Tuning a nanobody against a Mailhella monooxygenase family protein

The target was a Mailhella protein of the antibiotic biosynthesis monooxygenase family, possibly just one domain of it. Its site was a helical surface mixing charged and hydrophobic side chains.

Target sequence: MSAYAITSRMRAKQGMEEEFAELLVAYEKSCAGHPGLISHCLQRNIDDPREFLFHEIYDSKEHLIQHRAAPENKRWAPVRDAHIDERHVHTWELLNMEGPAALAWKKHD

Starting nanobody: QVQLQESGGGLVQAGGSLRLSCAASGSNFKFKLAGWYRQAPGKQREFVAISYKDIMLYAGSVKGRFTISRDNAKNTVYLQMNSLEPEDTAVYYCNVRHGKQRYWGQGTQVTVSA

Residues are numbered sequentially along each chain, without an antibody numbering scheme. None of these nanobodies was made or tested; all structures and binding effects were computed. Each variant was built on, and compared with, the best design so far, called the working design.

1. Following L57Y and K100N, the target was predicted to be bound about as well as before. In CDR2, tyrosine kept leucine's contacts with the target's Ala26 and Tyr27. In CDR3, Asn100 formed hydrogen bonds to the target's Gly15, Glu17 and Glu18, where lysine had found no steady partner. Losses elsewhere, including the salt bridge from binder Lys63 to target Glu72, may have offset this. Neither mutation was kept.

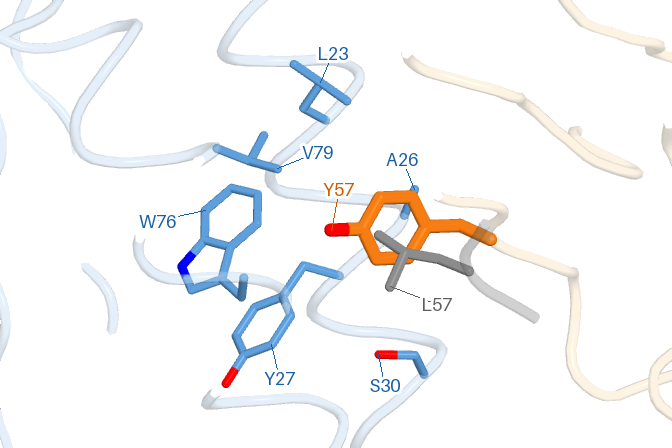
L57Y near the target's Ala26 and Tyr27, with the old side chain in gray, the new one in orange and target residues in blue. Here and below, any dashes link polar atoms that lie close in one sampled model; the text counts only contacts that most of the models share.

2. Predicted binding after N95V was essentially unchanged. This CDR3 asparagine had only grazed the target's Glu22, and valine made no lasting contact, suggesting a peripheral position. The working design kept Asn95.

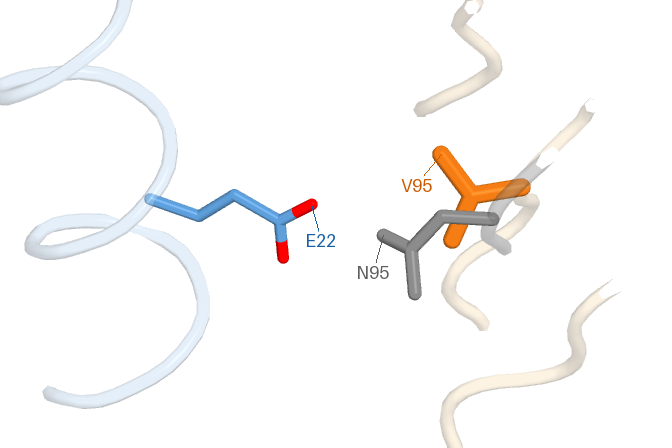
N95V beside the target's Glu22.

3. There was reason to expect that Y52L with L57S made binding much weaker. In CDR2, Tyr52 had hydrogen-bonded to the target's Glu19 and His83 and lain against Leu23 and Val79, while Leu57 covered Ala26 and Tyr27. The variant could not be placed reliably on the target. Shrinking both side chains probably removed too much interface, and the pair was dropped.

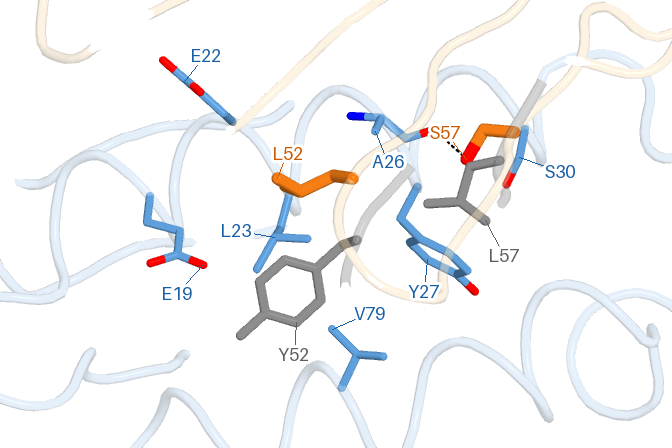
Y52L and L57S with the target's Glu19, Leu23, Ala26 and Tyr27.

4. Variant L57V was predicted to lower affinity sharply, and it too lacked a convincing bound structure. Valine is hydrophobic like leucine, but shorter and branched nearer the backbone, so it may have failed to reach the target's Ala26 and Tyr27. Leu57 stayed.

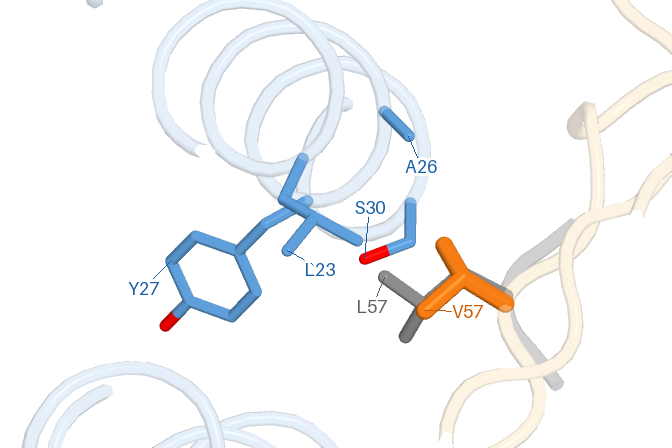
L57V near the target's Ala26 and Tyr27.

5. The I55W and R97K variant was modelled as a far weaker binder than the working design. Ile55 in CDR2 had touched the target's Val79, and Arg97 in CDR3 had lain along Glu18 and Glu19 and formed a salt bridge with Glu22. No trustworthy complex emerged. Tryptophan may have been too bulky, or lysine a poor substitute for arginine's broad charged group; both were discarded.

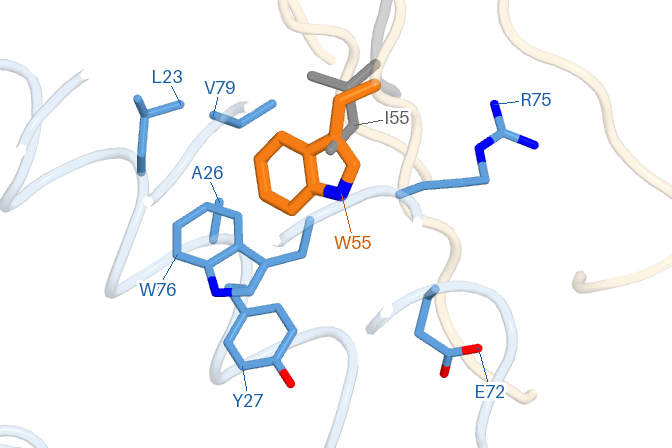
I55W near the target's Arg75, Trp76 and Val79.

6. Following K32W and R97Y, the target was expected to be bound far more weakly. Lys32 in CDR1 had no steady partner, whereas Arg97 faced the target's Glu18, Glu19 and Glu22. With no reliable binding geometry to inspect, one could only infer that trading positive charges for aromatic rings suited this acidic patch badly. Neither was retained.

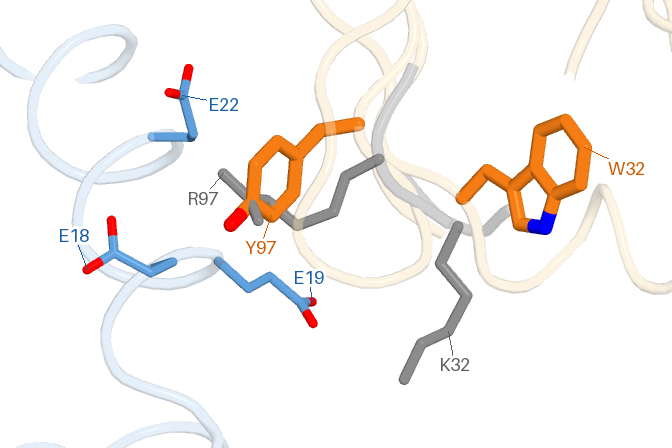
R97Y and K32W with the target's Glu18, Glu19 and Glu22.

7. Computed binding after Y52W improved. Tryptophan gave up tyrosine's hydrogen bond to the target's His83 but kept one to Glu19, stayed against Leu23, Val79 and His83, and reached Ala82. The binder's Ile55 and Leu57 also picked up the target's Pro78 and Trp76, respectively. The larger ring probably covered this hydrophobic surface better while still offering a hydrogen-bond donor. Y52W entered the working design.

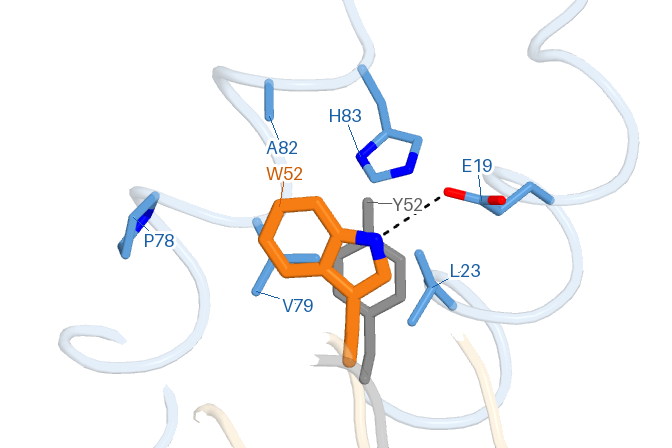
Y52W among the target's Glu19, Leu23, Val79, Ala82 and His83.

8. There was reason to expect that I55L with R102K strengthened binding. Leu55 kept isoleucine's contacts with the target's Arg75 and Val79 and exchanged Pro78 for Trp76. In CDR3, Lys102 preserved arginine's salt bridge to the target's Glu22. The binder's Leu57 shifted from the target's Trp76 to Ser30, whose backbone accepted a hydrogen bond from binder Lys63. A snugger CDR2 was a plausible cause, though neither mutation was tested alone. Both were carried forward.

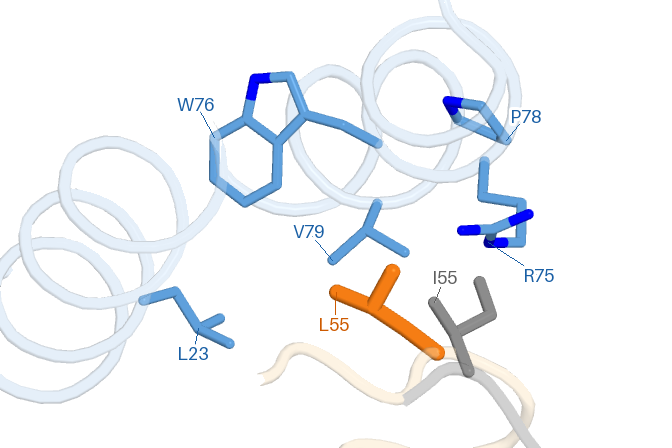
I55L beside the target's Arg75, Trp76, Pro78 and Val79.

9. Variant L57T was classed as strongly affinity-lowering in the predictions. Threonine held on to the target's Ala26 but lost leucine's contacts with Tyr27 and Ser30, and the binder's Leu55 came away from the target's Trp76. As with valine, a short side chain seemed unable to span the patch, so leucine remained.

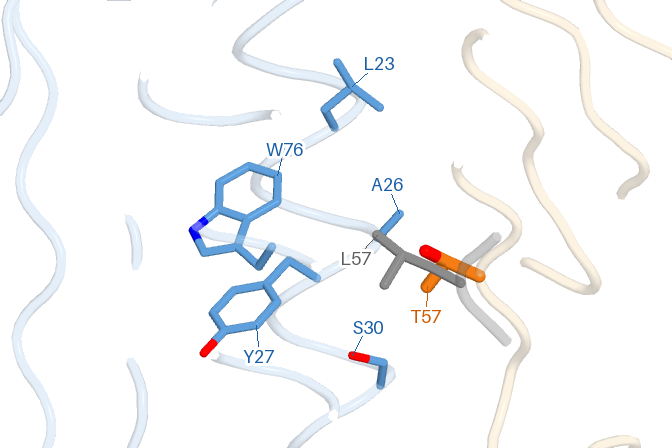
L57T with the target's Ala26, Tyr27, Ser30 and Trp76.

10. The L55D variant was predicted to be a weaker binder than the working design. Aspartate retained only the target's Val79, losing Arg75 and Trp76, and formed no salt bridge with that arginine. A short, charged group was presumably a poor match for this largely nonpolar contact, and new contacts elsewhere did not compensate. The mutation was rejected.

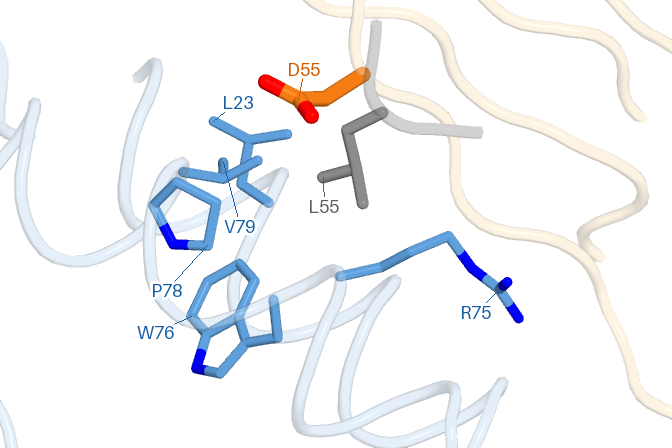
L55D near the target's Arg75, Trp76 and Val79.

11. Following R97H and K102R, the target was predicted to be bound much less well. His97 still touched the target's Glu18 and Glu19, but offered Glu22 a hydrogen bond in place of a salt bridge. The restored Arg102 paired with Glu22 as lysine had, while binder Lys63 lost its bridge to target Glu72. Losing the charge at 97 seemed the likelier cause, although it was not isolated. Both mutations were set aside.

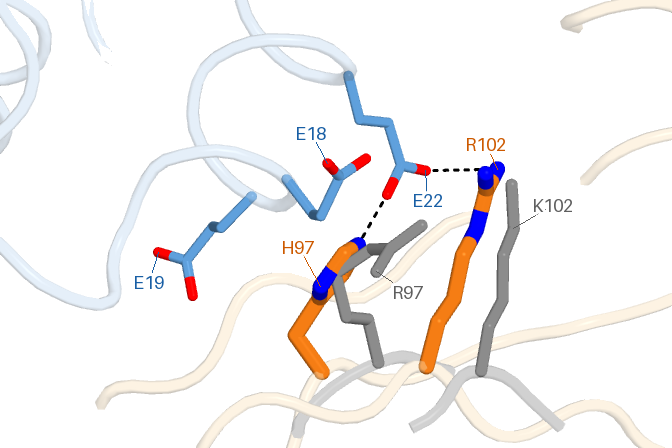
R97H and K102R facing the target's Glu18, Glu19 and Glu22.

12. Modelled binding after I50K and Y58R stayed about the same. In CDR2, Lys50 kept isoleucine's contacts with the target's Glu22 and Ala26 and added a salt bridge to Glu22, while the binder's Tyr37 lost its hydrogen bond to that glutamate. Arg58, like tyrosine, merely brushed the target's Ser30. One polar interaction may simply have replaced another, and the working design was left alone.

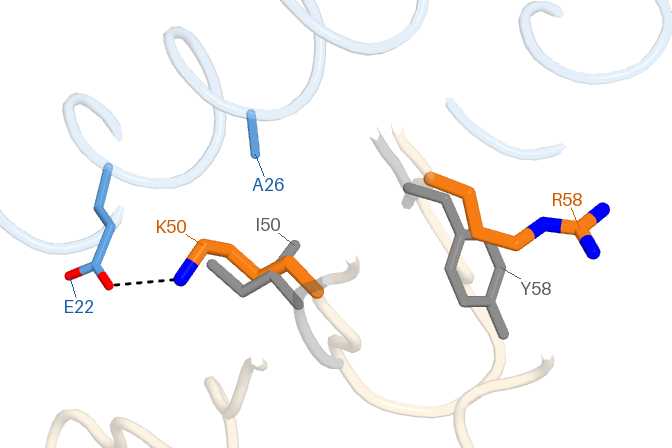
I50K and Y58R with the target's Glu22 and Ala26.

13. There was reason to expect that I50V with W52G weakened binding greatly. Val50 still met the target's Ala26 but no longer Glu22. Glycine, having no side chain, lost tryptophan's hydrogen bond to the target's Glu19 and its contacts with Leu23, Val79 and His83. The missing ring probably accounted for much of the drop, and neither mutation was adopted.

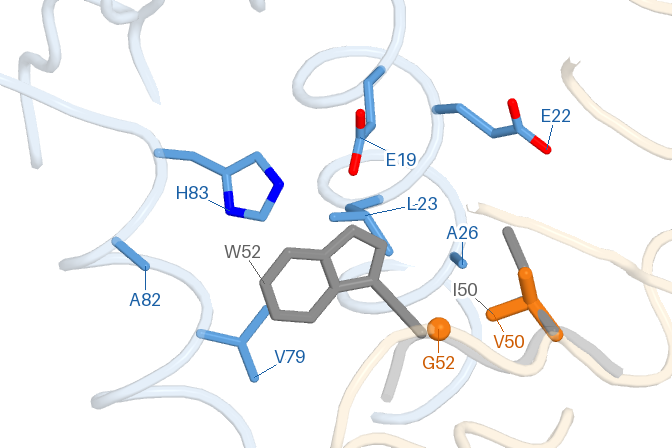
W52G and I50V with the target's Glu19, Glu22, Leu23, Ala26, Val79 and His83.

14. The variant combining K32R and L33V was predicted to enhance affinity. In CDR1, Arg32 formed a salt bridge with the target's Glu19, where lysine had made no steady contact. Val33 stayed against the target's Glu19 and Leu23 but withdrew from Glu22, against which the binder's Arg97 now settled. Arginine's reach and valine's smaller size could each have helped. Both joined the working design.

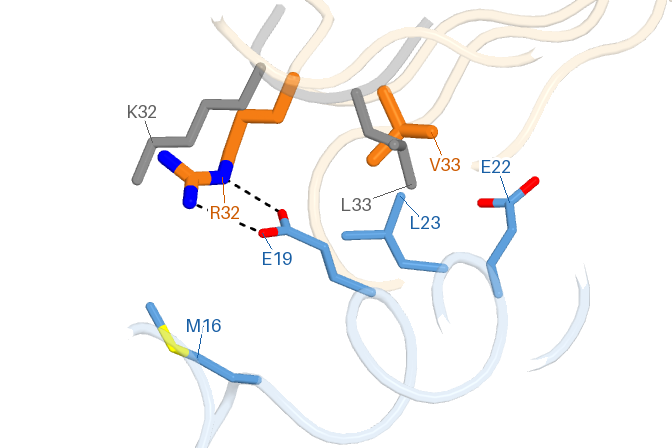
L33V and K32R near the target's Glu19, Glu22 and Leu23.

15. The W52K and K102N variant was computed to be a much weaker binder than the working design. Lys52 formed a salt bridge with the target's Glu19 and a hydrogen bond with His83, but abandoned Leu23 and Val79, and the binder's Arg32 lost its own bridge to Glu19. Asn102 lost lysine's pairing with the target's Glu22. The new polar bonds apparently could not repay these losses, and the pair was discarded.

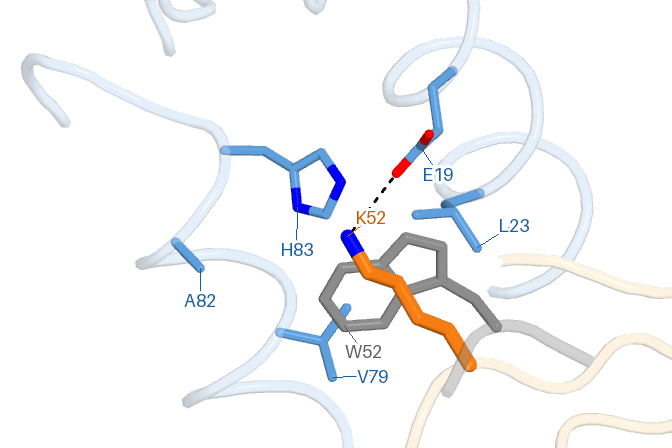
W52K among the target's Glu19, Leu23, Val79 and His83.

16. Following L57A, the target was expected to be bound far more weakly. Alanine lost the target's Ala26 and Tyr27 and only skimmed Ser30, while the binder's Leu55 again parted from the target's Trp76. This suggested that bulk at 57 also supported neighbouring contacts. Leucine was retained.

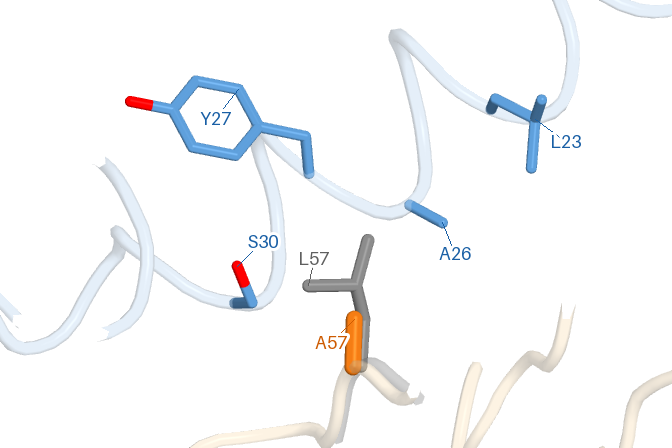
L57A with the target's Ala26, Tyr27 and Ser30.

The best design overall came from variant 14 and carried K32R, L33V, Y52W, I55L and R102K. It was predicted to bind far better than the starting nanobody, with moderate confidence in the modelled interface.

Final nanobody: QVQLQESGGGLVQAGGSLRLSCAASGSNFKFRVAGWYRQAPGKQREFVAISWKDLMLYAGSVKGRFTISRDNAKNTVYLQMNSLEPEDTAVYYCNVRHGKQKYWGQGTQVTVSA

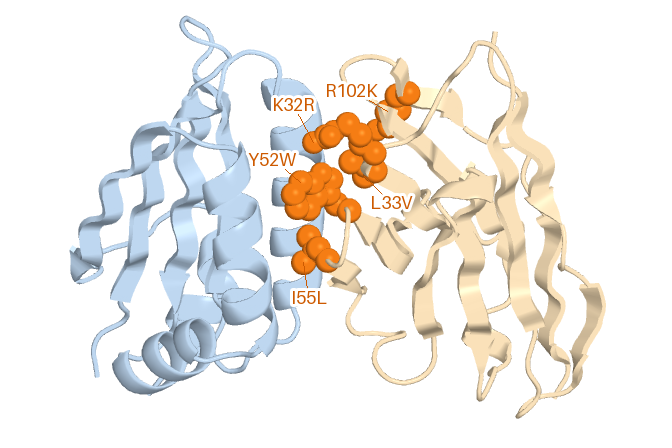
The final complex, with the target in pale blue, the binder in pale orange and side chains that differ from the start as orange spheres.

For this target, the predictions favored a hydrophobic CDR2. Binder position 52 did best with tryptophan, covering the target's Leu23, Val79 and His83 while hydrogen-bonding to Glu19. Position 57 needed leucine's reach across the target's Ala26 and Tyr27, though tyrosine seemed tolerable, and leucine at 55 suited Arg75, Trp76 and Val79. The binder's Val33, Phe47 and Ile50 completed the nonpolar surface.

Around it, the predictions favored positive charge: binder Arg32 opposite target Glu19, Arg97 and Lys102 opposite Glu22, and Lys63 opposite Glu72. They disfavored short side chains at 57 and aspartate at 55. Variants that removed the ring at 52 or replaced Arg97 also fared badly, although each carried a second mutation. Extra polar bonds did not guarantee a predicted gain, particularly when hydrophobic contact was given up for them.